# Refining a nanobody against a Citrus BMT5-like protein

The target is the 25S rRNA (uridine-N(3))-methyltransferase BMT5-like domain-containing protein from Citrus.

Target sequence: METETEKWSNHYSSKQRILLVGEGDFSFSLCLAREFGFAHNMVATCLDTQETIANKYSNAVDNVRELEERGCLVFYGVDAMQMSQHFFLRTHKFDRVIYNFPHVGFIFRENSYCQIQLNKELVKGFLRNAKLLLKEENGEIHVTHKEGDPYNKWELVKKAEKIGLTLQEVVPFCKQDYPGYDNKRAQGYLSDAPFHIGDSSTYKFRLFPQNGK

Starting nanobody, numbered sequentially: DVQLVESGGGLVQPGGSLRLSCAASGRTISTDSVGWFRQAPGKAREFVVAILGNGRTIDAVSLEGRFTISRDNAKNTVYLQINSLRPEDTAVYYCASVPGSLSSGGLFNADLAYWGQGTLVTVSS

The predicted pose of the binder on its target:
């Protein structure tokens, strides 16, 4: 029987087991799945219920249908801060865990102390859970995050290092490298509209395999 | 009404094999996603293996491939074959199904799935 040829989309390979966290309309997952052809190694998740996603995003139902046809597993109602307890996820380890633009939603003004603390708790909880789902030797956690004020105040790298993750690389994020990806708003009646990304980077973290630091 | 009835549980020795059945009534489950879960005494329920509506199977990697699911649409029944049984496999085994019109992820949402009442498997030396 023939083995499928490895395909690449930027930093990601069709042979990697990939967990995508916090998807909105699933357009990023679909971009990868289309480049790979078959997406049997992908698991894509979002916080919202299936009903909520269908109401929030005009293209989500079609995107998920195509993802599943290509072999991607899609799970709804997955809280990034608790996902290591998920019935399926906790039985697996991943080569890549991807969370693009983590955000709790606009509860307070973006630069307010309260909003920043909520987003810091999200990132902290995500990193703790993602660490538990990561393959030790070659696993990477990829967080795509805005640069500058107030996003630098989330202290992403510091939080990762405190739990024993090592920053491997920071690369500029270019939305054009991911055809069809739409960075939709997380809530409100404008949730189907793109939002401005500005300067952003993908932060790549690895476990420190020789010591539990 | 929709019912899932598990059967085939019992006492087995370590290293043995067992086949569990999940028979459905009240609806045809041929295009459903159907899964097996288990709950050991004092432990949380955990995922074992599933067969999706399109025929694809997924399993808990930690169980090392010892659990195989199959579907017999003529009998409206899904089976769980358990091989190389170990004492830690002692649990109540449940089957669950979700309609094929729902995403397979619904299998992991207890409110969306139909559940059986379970069958006890005891592995004792």
């Amino acid at each position: 029987m023939e083995t499928e040829t490895e395909k690449w989309s930027n930093h990601y390979s069709s042979k990697q087991r990939i967990l995508l966290v916090g998807e909105g309309d699933f357009s990023f997952s679909l971009c990868l799945a289309r480049e790979f052809g078959f997406a049997h190694n992908m698991v894509a998740t979002c916080l919202d219920t299936q009903e909520t996603i269908a109401n929030k995003y005009s293209n989500a139902v079609d995107n998920v249908r195509e993802l599943e046809e290509r072999g991607c597993l899609v799970f709804y109602g997955v809280d990034a801060m608790q996902m290591s307890q998920h019935f399926f996820l906790r039985t697996h380890k991943f080569d890549r865990v991807i969370y693009n633009f983590p955000h709790v939603g606009f509860i307070f003004r973006e630069n307010s102390y309260c909003q920043i603390q909520l987003n810091k708790e999200l990132v902290k909880g995500f990193l703790r859970n993602a660490k538990l789902l990561l393959k030790e030797e070659n696993g990477e956690i990829h967080v795509t995050h805005k640069e500058g004020d107030p996003y630098n105040k989330w202290e992403l790298v510091k939080k990762a290092e405190k739990i024993g993750l090592t920053l491997q690389e920071v690369v500029p994020f270019c939305k054009q490298d991911y055809p069809g990806y739409d960075n939709k708003r997380a809530q409100g009646y404008l949730s189907d509209a793109p939002f401005h990304i500005g300067d952003s980077s993908t932060y790549k973290f690895r476990l420190f395999p020789q010591n539990g630091k | 009404d929709v019912q899932l009835v598990e059967s085939g549980g019992g006492l087995v020795q370590p290293g043995g094999s067992l086949r569990l059945s999940c028979a459905a009534s009240g609806r045809t489950i041929s295009t459903d996603s159907v899964g097996w879960f288990r709950q050991a005494p004092g432990k949380a329920r955990e995922f074992v293996v599933a067969i999706l509506g399109n025929g694809r199977t997924i399993d808990a990697v930690s169980l090392e491939g010892r659990f195989t699911i199959s579907r017999d649409n003529a009998k409206n029944t899904v089976y769980l074959q358990i091989n190389s049984l170990r004492p830690e496999d002692t649990a109540v085994y449940y089957c669950a199904s979700v309609p094929g019109s729902l995403s397979s992820g619904g299998l992991f949402n207890a409110d969306l799935a139909y559940w059986g009442q379970g069958t006890l498997v005891t592995v004792s030396s």

All structures and changes in binding described here are predictions, not measurements.

## The CDR2 and CDR3 contacts

Problem: With the starting nanobody as the template, what do R56M, D59L and F108Y do?

Solution: The mutant comes out far behind in the prediction, with no reliable pose. In the template's CDR2, R56 hydrogen-bonds to the backbone of target H40 and G71, and D59's backbone bonds to target H92. In CDR3, F108 rests against target F75, H86, F87 and F88. Methionine cannot make arginine's bonds, and tyrosine's hydroxyl may suit that aromatic patch poorly.

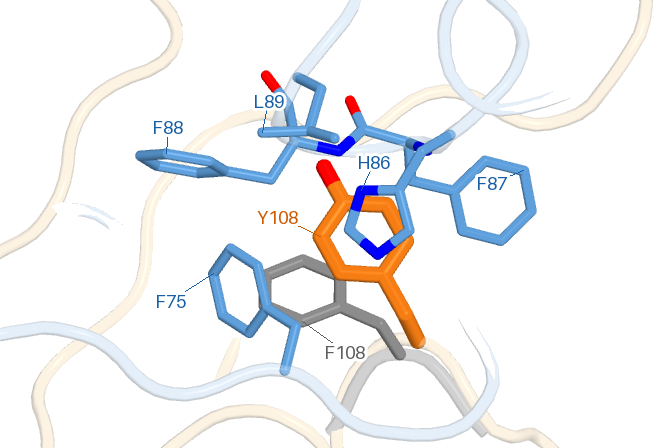
F108Y overlaid on the template's pose near target F75 and H86–L89, with the old side chain gray, the new orange and the target blue. The close-ups each come from a single predicted structure, whose polar contacts are dashed; the text counts only contacts that most of the models share.

Problem: How does the nanobody fare with D59I, L102M and F108L?

Solution: It underperforms badly in silico and cannot be placed with confidence. L102 in CDR3 only grazes target Q50 in the template, so losing F108's ring seems a likelier cause, though D59I may also contribute.

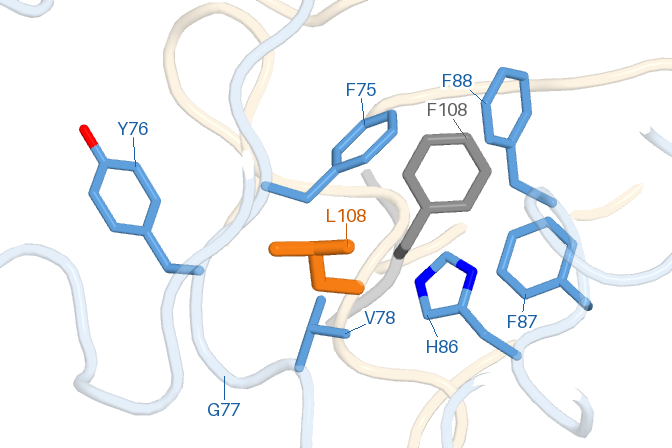
F108L beside target F75, H86, F87 and F88.

Problem: What follows from R56I, I58L and S103E?

Solution: The set is predicted to destabilize the complex severely, leaving the new contacts uncertain. The template's I58 lies against target L73 and F88, and its S103 hydrogen-bonds to target E68. Glutamate could repel that acidic partner, while isoleucine forfeits R56's hydrogen bonds.

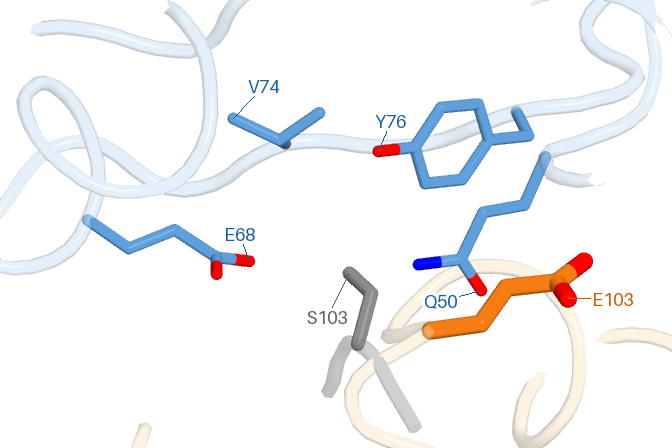
S103E near target Q50, E68, V74 and Y76.

## The CDR3 backbone

Problem: What does G100A do alone?

Solution: It is predicted to be harmful. G100 has no steady target contact and the mutant has no trustworthy pose, so contacts do not explain the result.

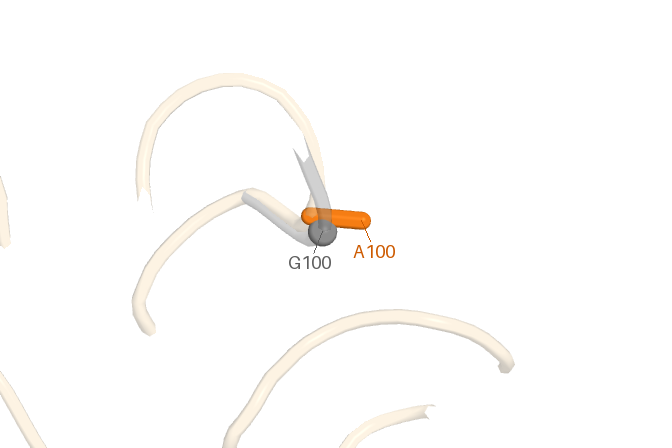
G100A overlaid on the template's pose, with no target residue close enough to draw.

Problem: And G105A alone?

Solution: This mutant comes out behind in the prediction, its placement unresolved. G105 brushes target V74 and F75. An added methyl group might crowd them or restrict the loop's backbone.

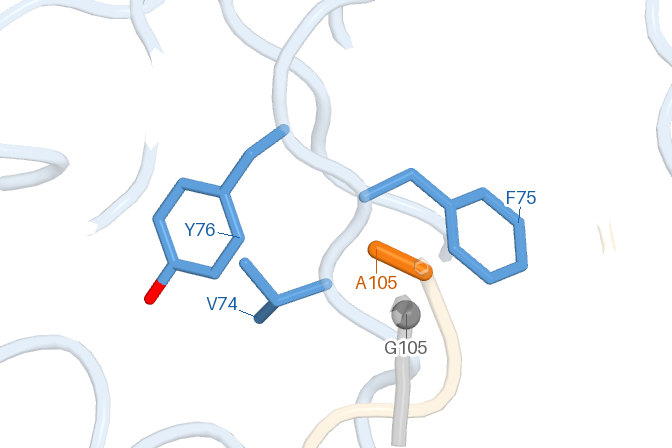
G105A beside target V74, F75 and Y76.

Problem: What happens when G100A, S104P and A110P are combined?

Solution: The mutant outperforms the starting design in silico and becomes the template. P110 reaches target F87, whereas A110 has no lasting contact. Position 104 still skims target E68, position 100 still lacks a partner, and S103 loses its packing against target Y76. Since G100A underperforms alone, the prolines probably supply the gain, through nonpolar contact or a stiffer loop.

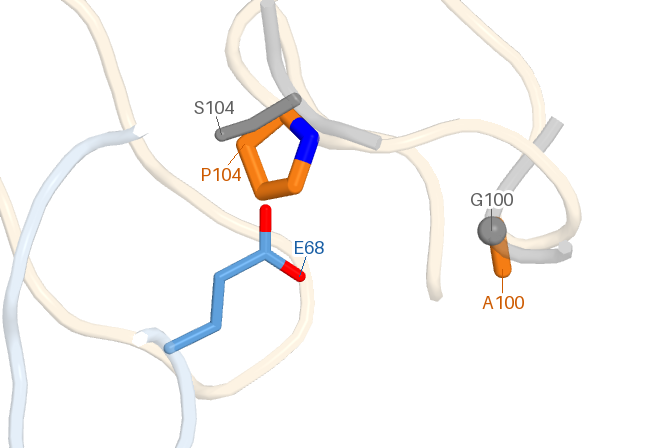
S104P and G100A, shown with target E68.

Problem: How do I58L, P104S and P110S affect this template?

Solution: Together they are predicted to be harmful. L58 keeps isoleucine's partners, target L73 and F88, but the serines lose the prolines' contacts with target E68 and F87. Although S103 regains target Y76 and adds a backbone hydrogen bond to target Q50, the prolines appear to be worth more.

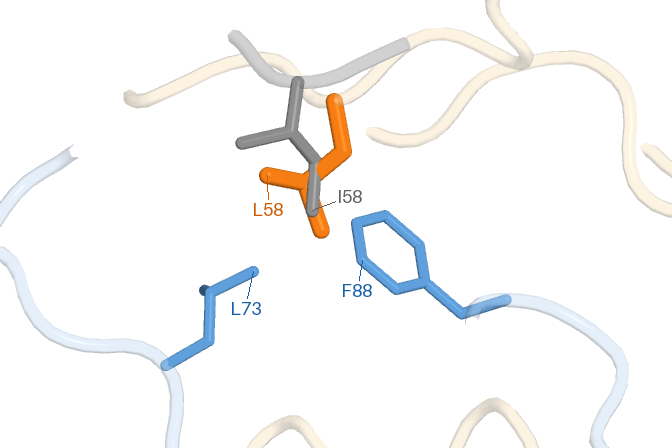
I58L against target L73 and F88.

## CDR2 and the hydrophobic surface

Problem: What is the effect of R56K, D59I and P104E?

Solution: The mutant falls far behind in the prediction and has no dependable pose. Lysine keeps R56's charge but may not bridge the backbone of target H40 and G71. P104E also trades a rigid ring for a negative charge near target E68. Neither effect is separable from that of D59I.

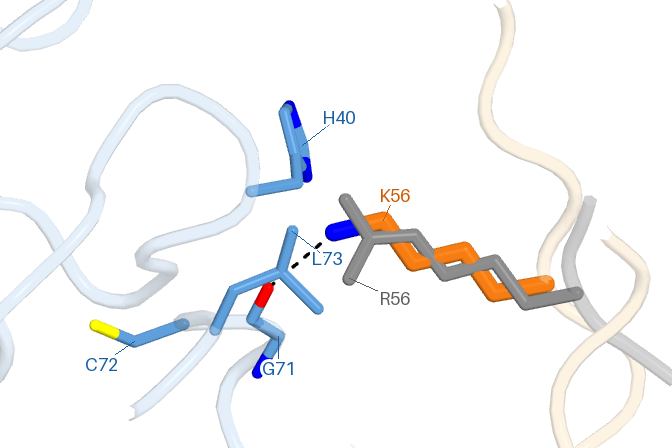
R56K near target H40, G71, C72 and L73.

Problem: Where do I58A, D59I and F108I leave the nanobody?

Solution: It underperforms by a wide margin in silico, with no clear binding arrangement. Alanine probably covers less of target L73 and F88 than I58 does, and branched isoleucine may fit the aromatic patch less well than F108's flat ring.

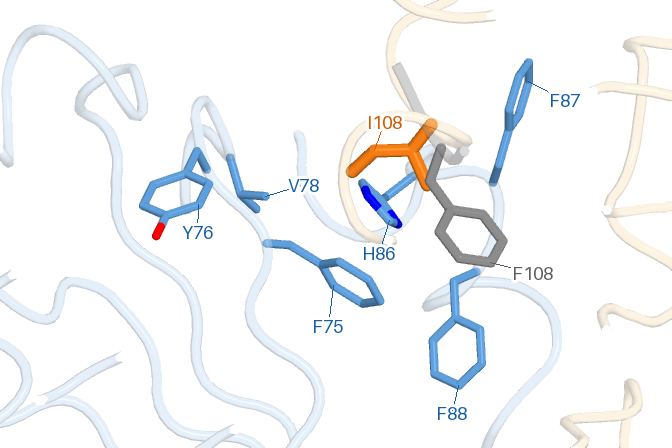
F108I overlaid on the template's pose near target F75, H86, F87 and F88.

Problem: What does I58L do by itself?

Solution: It is predicted to stabilize the complex and joins the template. Both isomers contact target L73 and F88, and the backbone of framework R45 loses its hydrogen bond to target R90, so the contacts offer no obvious explanation. Leucine may simply fit better. The earlier setback with I58L, P104S and P110S therefore points to the lost prolines.

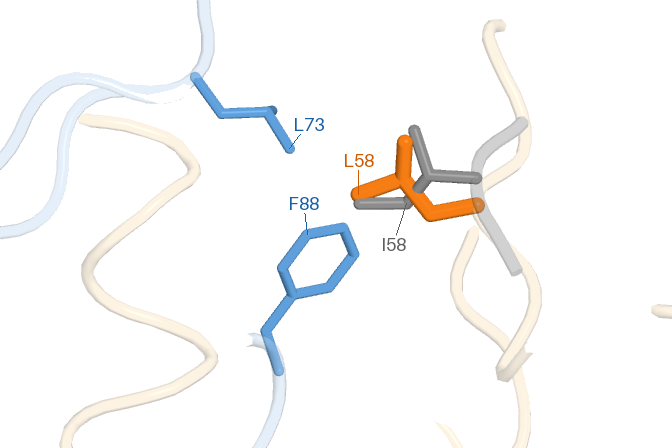
I58L beside target L73 and F88.

Problem: How does a mutant with R56Y, L58D and F108Y compare?

Solution: It comes out well behind in the prediction, a large drop with no settled pose. Aspartate puts a charge where L58 meets hydrophobic target L73 and F88, and burying it is probably costly. The tyrosines may also disturb R56's hydrogen bonds and F108's packing.

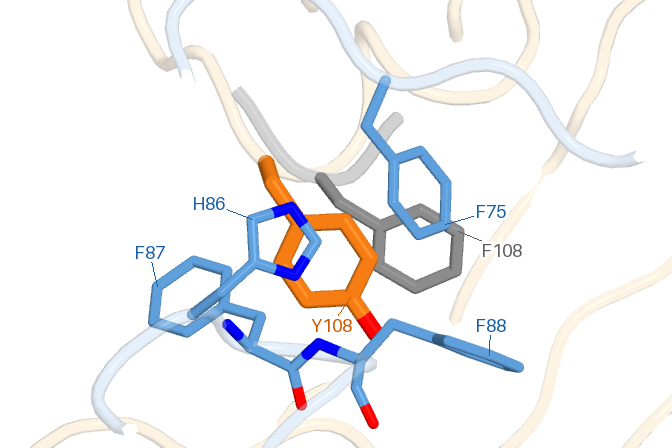
F108Y overlaid on the template's pose beside target F75, H86, F87 and F88.

Problem: What comes of L58Y, L102S and G106S?

Solution: The trio is predicted to be helpful, and all three enter the template. Y58 keeps target L73 and F88 as partners, S102 gives up a faint contact with target Q50, and position 106 remains unengaged. R56 loses its bond to target G71, and F108 its contact with target H86. The contacts do not account for the gain, which might reflect tyrosine's broader face or a more polar exposed loop.

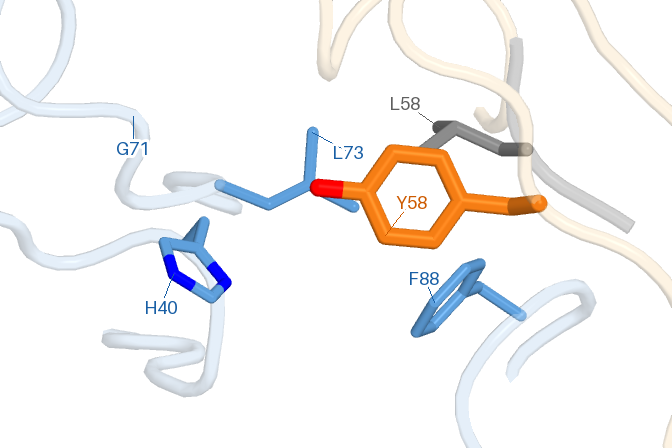
L58Y among target H40, G71, L73 and F88.

## The aromatic patch and its polar neighbors

Problem: What do Y58M, S103L and P110F do together?

Solution: They are predicted to be very harmful, and the pose becomes uncertain. Leucine lacks the hydroxyl that links S103 to target E68. Methionine removes the ring lying on target L73 and F88, and phenylalanine may be too bulky for P110's place against target F87.

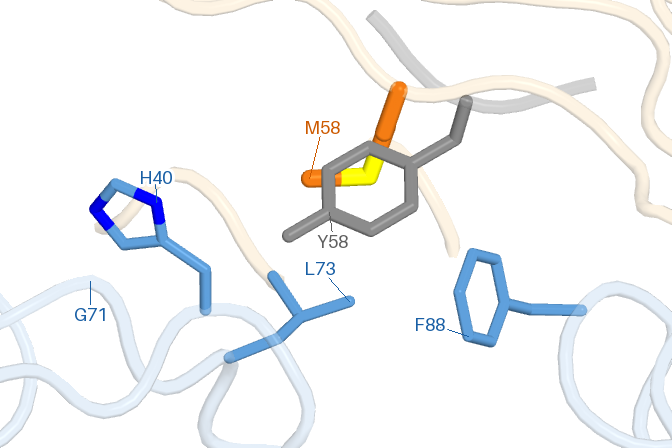
Y58M near target H40, G71, L73 and F88.

Problem: How does the complex respond to the nanobody mutations L52Y, R56Q and F108E?

Solution: They are predicted to destabilize it greatly, and no convincing pose emerges. A charge where F108 meets target F75, F87 and F88 is a plausible cause. The mutant also enlarges L52, which lightly touches target L73, and replaces R56, which bonds to target H40.

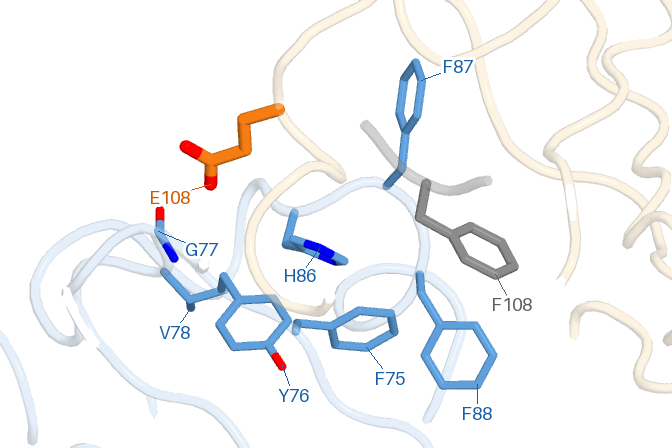
F108E overlaid on the template's pose near target F75, F87 and F88.

Problem: What about R56S, Y58W and P110A?

Solution: The combination is predicted to be harmless but no real improvement, so the template stays. W58 keeps target L73 and F88 and extends to target R17, V43 and H92. The nanobody's F47 and P104 gain packing against target F87 and E68, respectively. However, S56 loses the hydrogen bond to target H40, and A110 loses target F87. The gains and losses plausibly cancel.

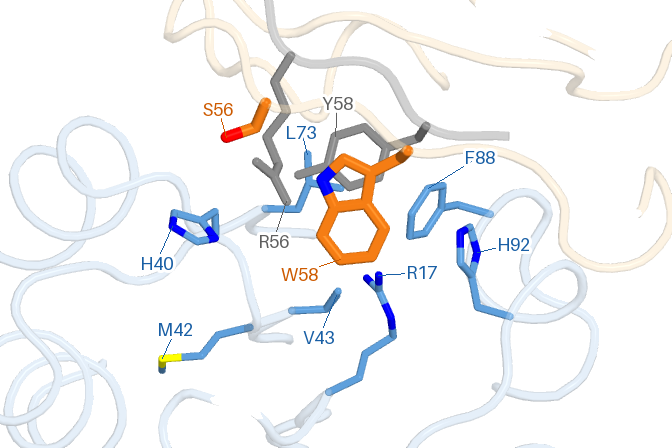
Y58W and R56S with target R17, H40, V43, L73, F88 and H92.

Problem: What results from Y58F, S103D and P110E?

Solution: The mutant underperforms heavily in silico, and its contacts cannot be assigned reliably. Y58F keeps an aromatic ring, so suspicion falls on the acids: aspartate may repel S103's partner, target E68, and glutamate replaces the proline resting on target F87.

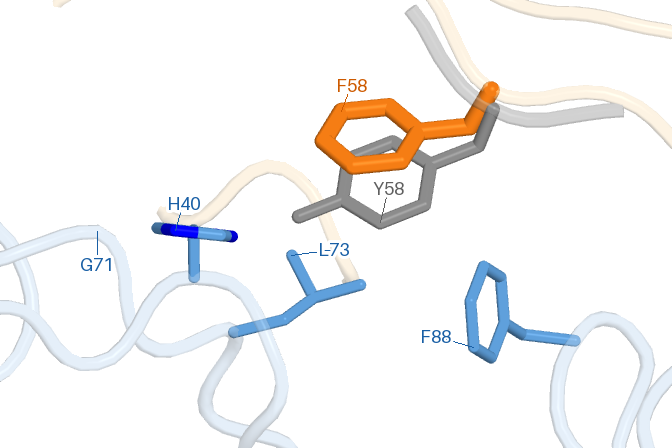
Y58F overlaid on the template's pose near target H40, G71, L73 and F88.

Problem: How do R56K, D59S and S103V fare?

Solution: This mutant lands far behind in the prediction, without a credible pose. Valine cannot reproduce S103's bond to target E68, and lysine may miss R56's bond to target H40. D59 meets target H92 through its own backbone, so any effect of D59S may be indirect.

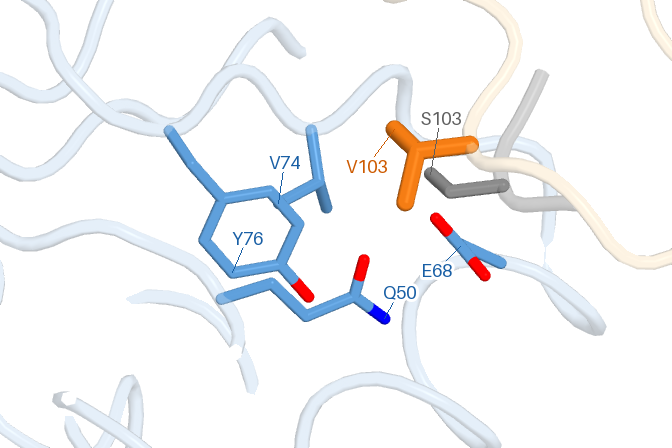
S103V overlaid on the template's pose near target Q50, E68, V74 and Y76.

## The whole interface

The best design carries I58Y, G100A, L102S, S104P, G106S and A110P, and comes out far ahead of the starting nanobody in the prediction, with a confidently modelled interface.

Final sequence: DVQLVESGGGLVQPGGSLRLSCAASGRTISTDSVGWFRQAPGKAREFVVAILGNGRTYDAVSLEGRFTISRDNAKNTVYLQINSLRPEDTAVYYCASVPASSSPGSLFNPDLAYWGQGTLVTVSS

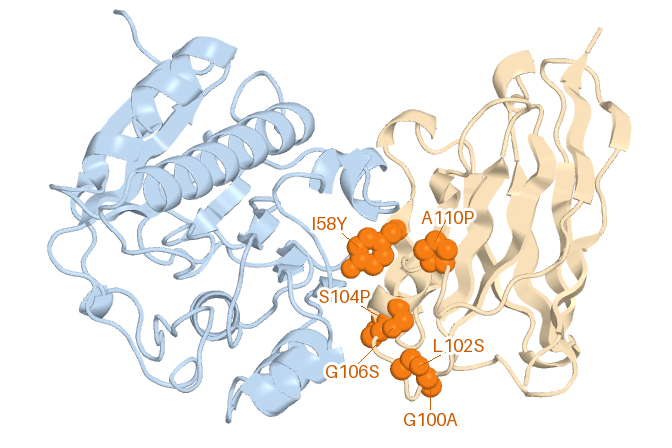
The final complex, with the target pale blue, the nanobody pale orange and the mutated side chains as orange spheres.

The predictions favor a binder that covers the target's hydrophobic L73, F75, F87 and F88. The nanobody's F108 meets all three phenylalanines, supported by F37, R45 and P110 on target F87, and by F47 on target F88. Position 58 suits a sizeable hydrophobic or aromatic residue: leucine outperforms isoleucine, tyrosine appears in the best design, and tryptophan is tolerated alongside other mutations. In CDR3, P104 and P110 are favored as a pair.

Around this core, the predictions favor keeping the hydrogen bonds from S103 to target E68, and from the backbones of D59 and V61 to target H92 and T91, respectively. R56 bonds to target H40, though serine is tolerated there alongside Y58W and P110A.

They disfavor replacing the nanobody's F108, S103 or D59, and placing acids against the hydrophobic surface or near target E68, although these warnings all rest on combined mutations. G100A and G105A are each predicted to be harmful alone in the starting loop.